Side-chain substitutions in a nanobody against a DUF5615 domain protein

A surface that mixes positive charge with hydrophobic patches poses a chemical problem: a binder must cover the nonpolar groups without leaving the charged ones cut off from both water and a partner. The site on this DUF5615 domain-containing protein from Nitrospirota was such a surface, with arginine-rich helices beside a strand bearing valine, leucine and tryptophan. All structures and binding effects described here were inferred by computation, and none was observed experimentally.

Target sequence: MRLYLDEHVPVSVAPALAAHGVDCLTTLQAHNLGLSDEDQLAFAAENGRAFVTFNRKDFISLARQWQDQGRSHAGLILSRELPVPELLRRFRRFLQRHQSDDLTNQVLWLTQ

Starting nanobody: DVQLVESGGGLVNPGGSLRLSCAASGRTSSIYLMGWFRQAPGKEREFVVAIIGKLIMKDAVSLEGRFTISRDNAKNTVYLQINSLRPEDTAVYYCASVVEDASVAVDEPEDYDYWGQGTLVTVSS

This is the structural model for those sequences.
Amino acid sequence: MRLYLDEHVPVSVAPALAAHGVDCLTTLQAHNLGLSDEDQLAFAAENGRAFVTFNRKDFISLARQWQDQGRSHAGLILSRELPVPELLRRFRRFLQRHQSDDLTNQVLWLTQ
Amino acid sequence: DVQLVESGGGLVNPGGSLRLSCAASGRTSSIYLMGWFRQAPGKEREFVVAIIGKLIMKDAVSLEGRFTISRDNAKNTVYLQINSLRPEDTAVYYCASVVEDASVAVDEPEDYDYWGQGTLVTVSS
Repeated sequence: MRLYLDEHVPVSVAPALAAHGVDCLTTLQAHNLGLSDEDQLAFAAENGRAFVTFNRKDFISLARQWQDQGRSHAGLILSRELPVPELLRRFRRFLQRHQSDDLTNQVLWLTQ
Repeated sequence: DVQLVESGGGLVNPGGSLRLSCAASGRTSSIYLMGWFRQAPGKEREFVVAIIGKLIMKDAVSLEGRFTISRDNAKNTVYLQINSLRPEDTAVYYCASVVEDASVAVDEPEDYDYWGQGTLVTVSS
């Protein structure tokens, strides 16, 4: 599974998921700090990466806008801000469920 | 004003299925979003799934793809199909709506304008 992590996702998440075979790219690593929400989602989509963010309201609005335009993305994974251990626990369960899944145009929540 | 009425709850065995309905009436043309929440005894209401137009937004972790939302626009009714029921799915299931063009975090109960009275789902153990 290939992910693109928003700048507000704690820096320790990427290497922790990489230890489980997940290909993570952060906004810092991509040199994409300061891009608009739409440009961030477009970058993720062009690179075949599901986008991970805590900015639920803005990205739900953007996902609806793209759907109305017939524009595709590679998945949108939404979460509340959580402590790193809980966030990783939810991601491990998510990967067990979705390891082989095509996340194209899906909007998914890491809730408990 | 919008009124929401849930139905379809009941007692079921583990592994069973239920289809819950939420019929909307009143100013239904103002409805922006319809969602399902559930509340187990002693717990807070938790988000299950929601729909805005054709966009489906669902819980990816705790529900394991067992919950499917669908909509009948002609009847202003939203359905929640629950498959492979487990004892931990025992809860009161609530339908909720957001009216008018609002920017909401779909998983926040406080952002919803109207709520049904709930329908009880009991899964025996």

Residues are numbered sequentially along each chain, without an antibody numbering scheme. At the start, the nanobody's CDR2 loop paired its backbone with target Val107 and Trp109 and lay against the helix carrying target Ile60 and Arg64. CDR3 reached target Trp109, Arg56 and Arg80. Each step altered the parent, meaning the best design so far, and was compared with it. Substituted residues always belong to the binder.

The first step changed Val104 to Ile and Val106 to Leu in CDR3, and predicted affinity was higher. Val104 had only grazed the target, whereas Ile104 rested against target Arg56. Leu106 kept the contact with target Trp109 but gave up the one with target Ile60. The extra carbon on each side chain may have filled the interface better, though their contributions could not be separated. This design became the parent.

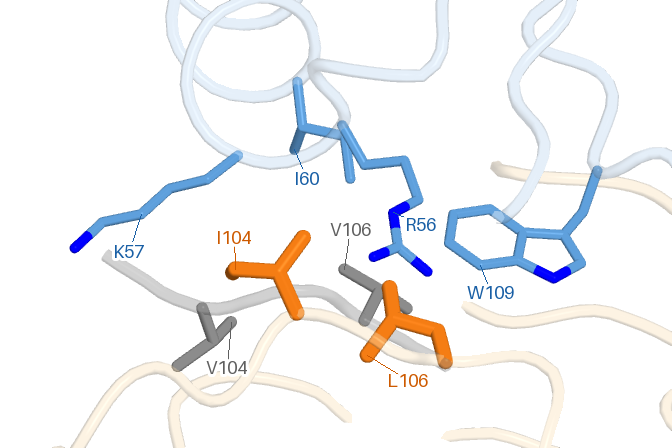
Val104 to Ile and Val106 to Leu near target Arg56, Lys57, Ile60 and Trp109, with old side chains gray, new ones orange and target residues blue. Throughout, dashed lines are the polar contacts of just the one model drawn; the text follows the consensus of the predictions, so the two can differ.

Next came Asp59 to Gly in CDR2, with Asp101 to Asn, Ala102 to Gly and Ser103 to Pro in CDR3. The predicted effect was positive. Gly59 gave up the aspartate's hydrogen bond to target Thr111, and the CDR3 positions had no stable target contact before or after. The contacts did not explain the gain, although glycine and proline can change a loop's preferred shape. All four substitutions were carried forward.

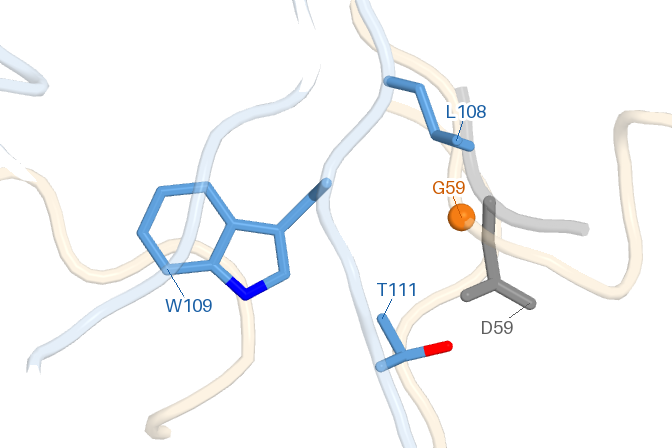
Asp59 to Gly beside target Leu108, Trp109 and Thr111.

Combining Ile52 to Leu, Lys54 to His, Ile104 to Leu and Leu106 to Val made predicted affinity much lower. Positions 52, 54 and 106 kept their partners. However, Ile104 had lain against target Lys57 in the parent, while Leu104 merely brushed the surface, and binder Leu55 lost its backbone hydrogen bond to target Gln67. Even exchanges among similar side chains may thus have loosened both loops.

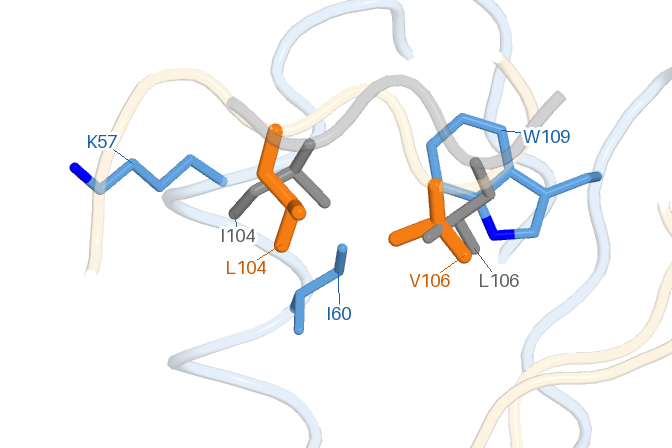
Ile104 to Leu and Leu106 to Val near target Lys57, Ile60 and Trp109.

Tyr32 to Asp in CDR1, together with Ile52 to Arg, Lys58 to Leu and Leu106 to Ile, was predicted to destabilize the complex severely. The variant could not be placed reliably, so its contacts were unknown. In the parent, Ile52 had touched target Arg64 and Lys58 had hydrogen-bonded to target Gln106. An arginine next to that target arginine might have been repelled, but this was only one candidate cause.

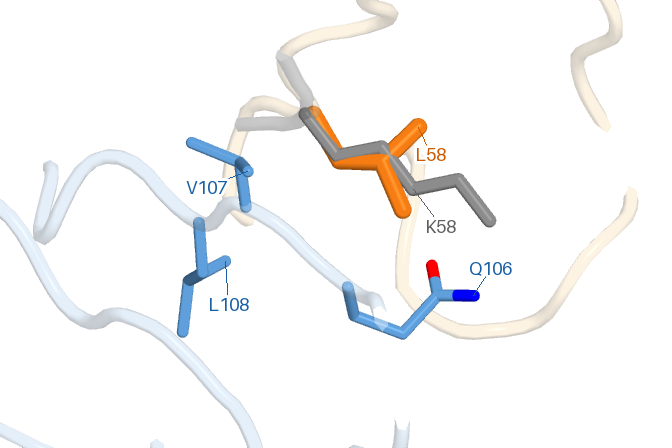
Lys58 to Leu near target Gln106, Val107 and Leu108, with the variant laid onto the parent's pose.

The following step made Gly59 to Asp, Ile104 to Val, Leu106 to Ala and Glu108 to Asp, with a strongly negative predicted effect. Asp59 recovered its hydrogen bond to target Thr111, and Asp108 retained the salt bridge to target Arg80. But Val104 made only glancing contact, Ala106 offered target Trp109 just a methyl group, and the pose shifted. Binder Leu63, in the framework, lost its contacts with target Phe94 and His98.

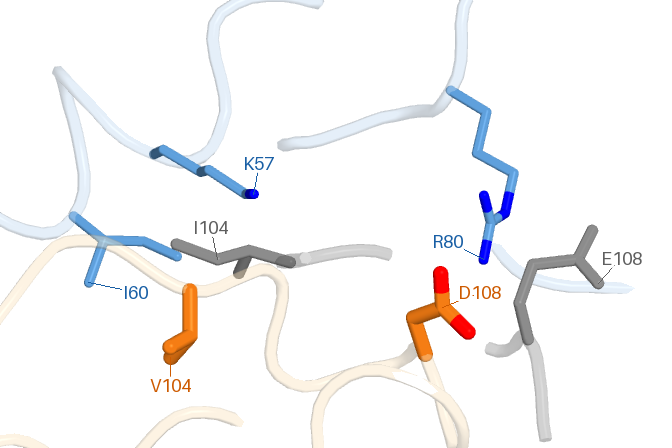
Ile104 to Val and Glu108 to Asp near target Lys57, Ile60 and Arg80.

With only Ile104 to Val and Leu106 to Ala, predicted affinity was again far lower. The firm contact between position 104 and target Lys57 faded, and binder Asp107 lost a salt bridge to target Arg90. This pair was sufficient for a large loss, suggesting that CDR3 needed nonpolar bulk at one or both positions.

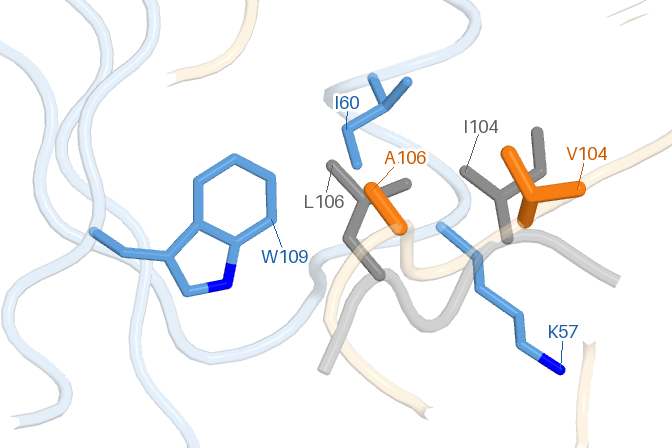
Ile104 to Val and Leu106 to Ala near target Lys57, Ile60 and Trp109, with the old binder laid onto the new pose.

A variant with Ile52 to Glu, Leu55 to Ile, Ile104 to Val and Leu106 to Pro was expected to hurt binding badly. Glu52 traded contact with target Arg64 for a salt bridge to target Arg56. Ile55 reached target Ile60 and Val107 but lacked the backbone hydrogen bond to target Gln67. Pro106 still touched target Trp109, while Val104 hardly engaged. The new ion pair evidently did not offset the other changes.

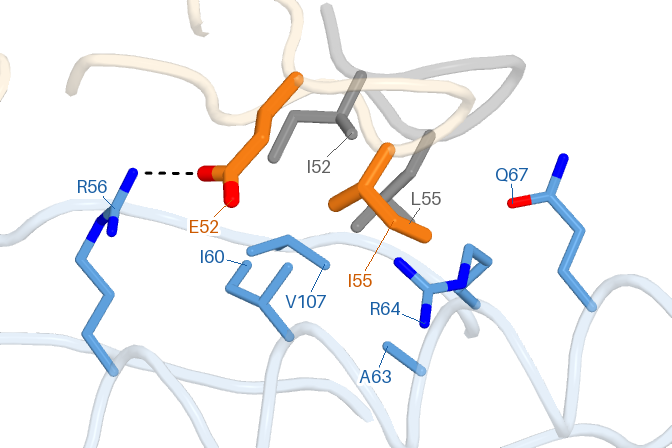
Ile52 to Glu and Leu55 to Ile among target Arg56, Ile60, Ala63, Arg64, Gln67 and Val107.

Gly53 to Ala, made alone in CDR2, had a negative predicted effect. Both residues only skimmed target Arg64, and binder Phe47 lost contact with target Thr111. The local contacts offered no explanation, but the loop may have relied on backbone angles that glycine adopts more easily.

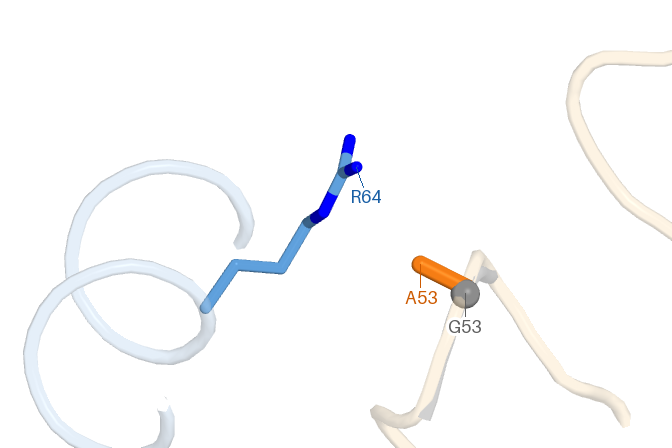
Gly53 to Ala beside target Arg64.

Glu108 to Asp, also on its own, left predicted affinity about unchanged. The glutamate had formed a salt bridge with target Arg80, which the shorter aspartate scarcely reached. That bridge therefore seemed to contribute little, perhaps because water competes well for surface charges. The parent kept Glu108.

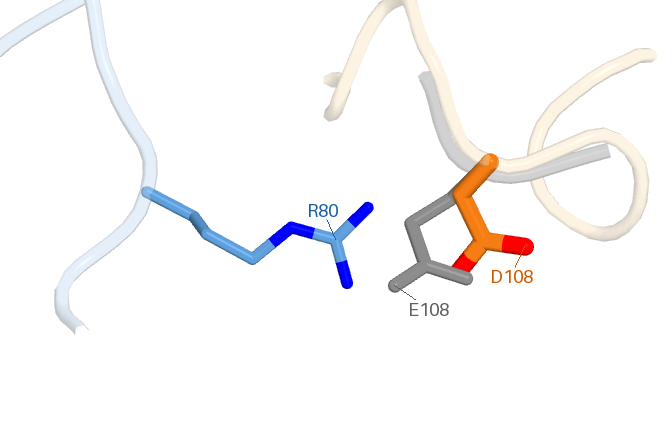
Glu108 to Asp beside target Arg80.

Pairing Gly59 to Val with Ile104 to Gln was predicted to destabilize the complex greatly. Val59 added contact with target Thr111, and Gln104 made a backbone hydrogen bond to target Arg56 in place of the contact with target Lys57. Meanwhile binder Phe47 lost target Trp109 and Thr111, and binder Leu55 lost its bond to target Gln67. Either bulk at 59 or polarity at 104 could have disturbed the fit.

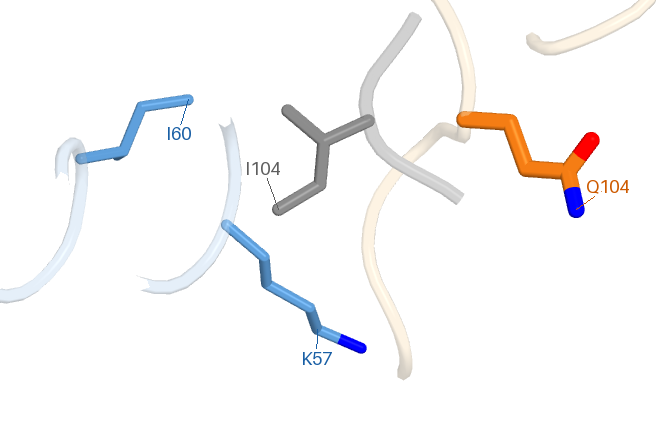
Ile104 to Gln near target Lys57 and Ile60.

For Ile56 to Leu in CDR2 with Leu106 to Val, the predicted effect was strongly negative. Position 56 stayed at the fringe of target Val107, and Val106 still met target Trp109. Binder Asp107 switched its salt bridge from target Arg90 to target Arg56. The shorter valine may have seated CDR3 differently, though an effect of Leu56 on CDR2 could not be excluded.

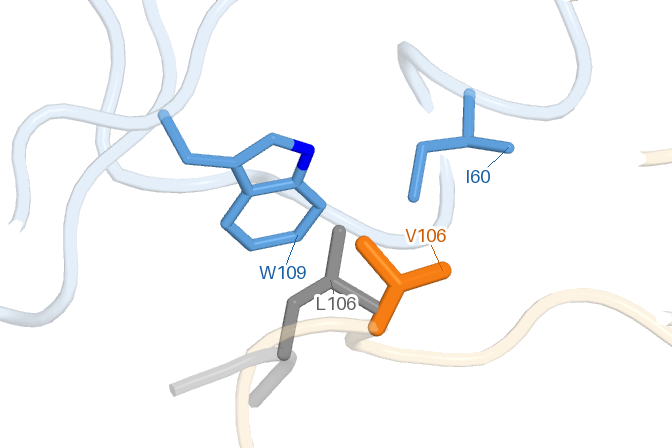
Leu106 to Val near target Ile60 and Trp109.

Predicted affinity fell steeply with Tyr32 to Pro and Leu55 to Phe, and no trustworthy binding arrangement emerged. Tyr32 had been peripheral, while Leu55 had nestled against target Ala63 and Arg64. A phenyl ring might have been too large there, or proline might have distorted CDR1.

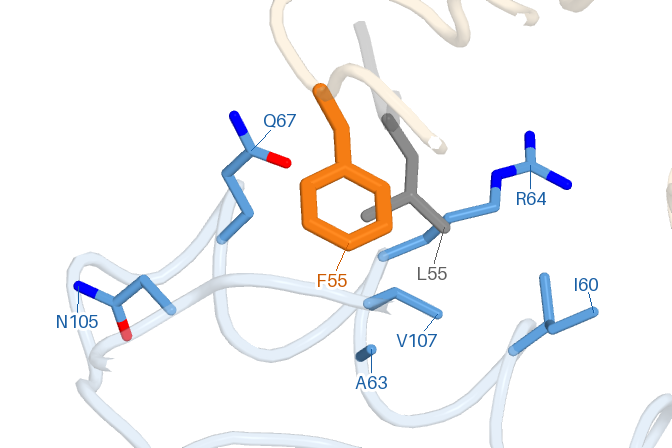
Leu55 to Phe among target Ile60, Ala63, Arg64, Gln67, Asn105 and Val107.

Ile52 to Leu with Asp107 to Ile in CDR3 was predicted to be roughly neutral. Leu52 preserved the contact with target Arg64. Asp107 had made salt bridges to target Arg80 and Arg90 and a hydrogen bond to target Trp109, whereas Ile107 lay against target Ser79, Trp109 and Thr111. Nonpolar contact may have compensated for the lost polar bonds. Neither substitution was retained.

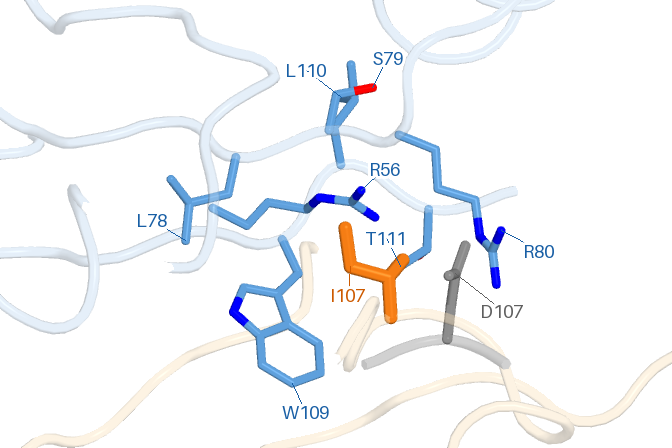
Asp107 to Ile among target Arg56, Ser79, Arg80, Trp109 and Thr111.

The single substitution Met57 to Ile in CDR2 was expected to help binding. Both side chains sat against target Ile60 and Val107, but binder Ile52 now also reached target Ile60, and binder Ala105 reached target Arg80. Isoleucine is less flexible than methionine and favors strand conformations, which plausibly suited a hydrophobic position beside the backbone pairing. This design became the parent.

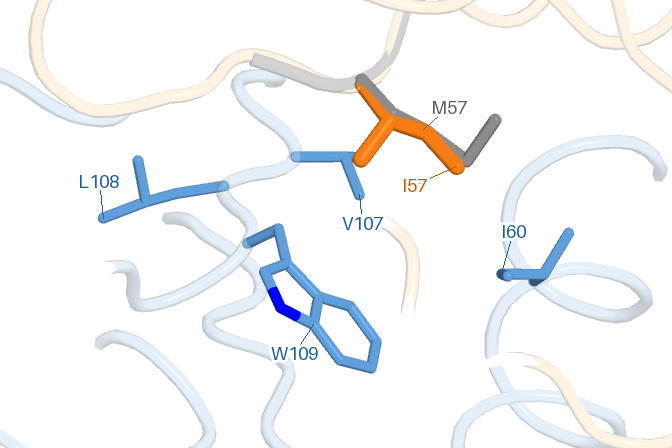
Met57 to Ile near target Ile60, Val107, Leu108 and Trp109.

Introducing Ile52 to Asp, Gly53 to Asn, Ala105 to Ile and Leu106 to Lys gave much lower predicted affinity. Asp52 formed a salt bridge with target Arg64 but lost the nonpolar contact with target Ile60, and Asn53 found no lasting partner. Ala105 and Leu106 had both touched target Trp109, yet neither replacement held on to the target. Uncovering these hydrophobic groups probably cost more than the salt bridge returned.

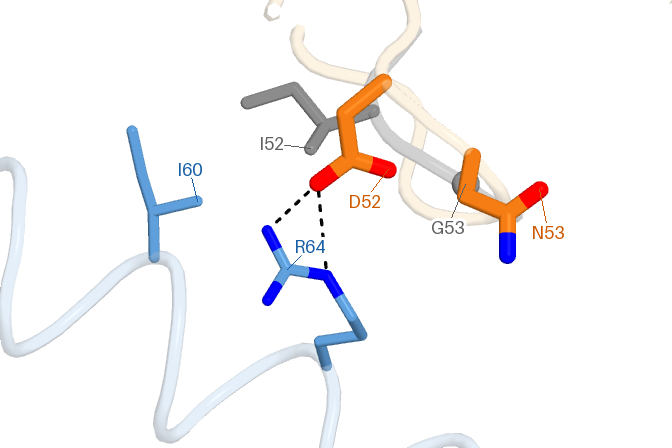
Ile52 to Asp and Gly53 to Asn near target Ile60 and Arg64.

Ile57 to Met together with Lys58 to Leu had a large negative predicted effect. Met57 still met target Ile60 and Val107. Leu58 kept the backbone pairing, but its side chain could not hydrogen-bond to target Gln106, and binder Glu64 lost its salt bridge to target Arg97. The loss exceeded the earlier difference between methionine and isoleucine, suggesting that the lysine mattered too.

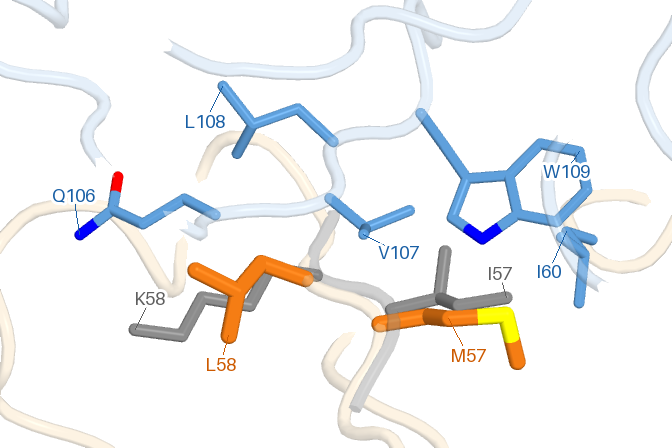
Ile57 to Met and Lys58 to Leu near target Ile60, Gln106, Val107, Leu108 and Trp109.

Asp107 to Tyr alone lowered predicted affinity. The ring contacted target Arg56, Ile60 and Trp109, but the salt bridge to target Arg90 and hydrogen bond to target Trp109 disappeared. Binder Ala105 also lost its contacts with target Arg80 and Trp109. Since isoleucine had appeared tolerable here, the ring's bulk may have mattered more than the missing charge.

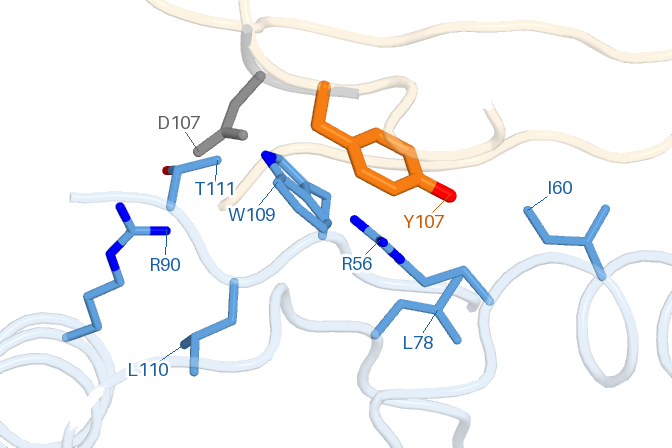
Asp107 to Tyr among target Arg56, Ile60, Arg90, Trp109 and Thr111.

The best design overall carried Met57 to Ile, Asp59 to Gly, Asp101 to Asn, Ala102 to Gly, Ser103 to Pro, Val104 to Ile and Val106 to Leu. Its predicted affinity was far higher than that of the starting nanobody, and its interface was modelled with confidence.

Final nanobody: DVQLVESGGGLVNPGGSLRLSCAASGRTSSIYLMGWFRQAPGKEREFVVAIIGKLIIKGAVSLEGRFTISRDNAKNTVYLQINSLRPEDTAVYYCASVVENGPIALDEPEDYDYWGQGTLVTVSS

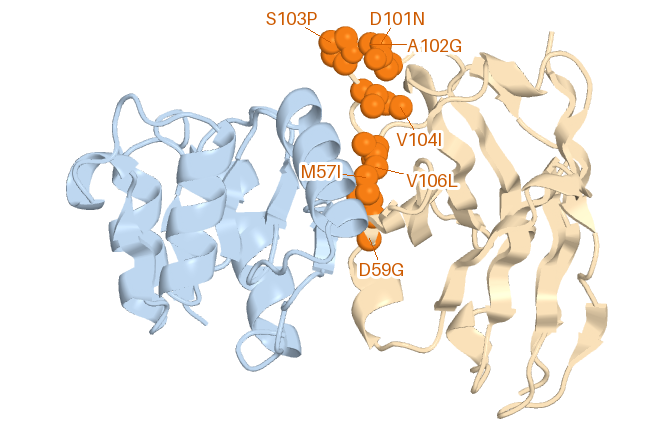
The whole final complex, with the target pale blue, the binder pale orange and side chains that differ from the start as orange spheres.

For this target, the predictions favored a CDR2 that paired its backbone with target Val107 and Trp109 and placed aliphatic side chains at binder positions 52, 55 and 57, around target Ile60. Isoleucine was preferred to methionine at 57, glycine to alanine at 53, and binder Lys58 supplied a hydrogen bond to target Gln106. In the framework, Leu63 covered target Phe94, His98 and Leu108, while Glu64 paired with target Arg97.

In CDR3, the predictions favored Ile104 near target Arg56, with Ala105 and Leu106 against target Trp109. Every variant that replaced Leu106 fared far worse, although none changed it alone. Binder position 107 suited aspartate and apparently accepted isoleucine. The changes to avoid, by these predictions, were shrinking the 104 and 106 pair, putting a bulky ring at 107, and trading nonpolar contact at 52 for a charge, even on a surface so rich in arginine.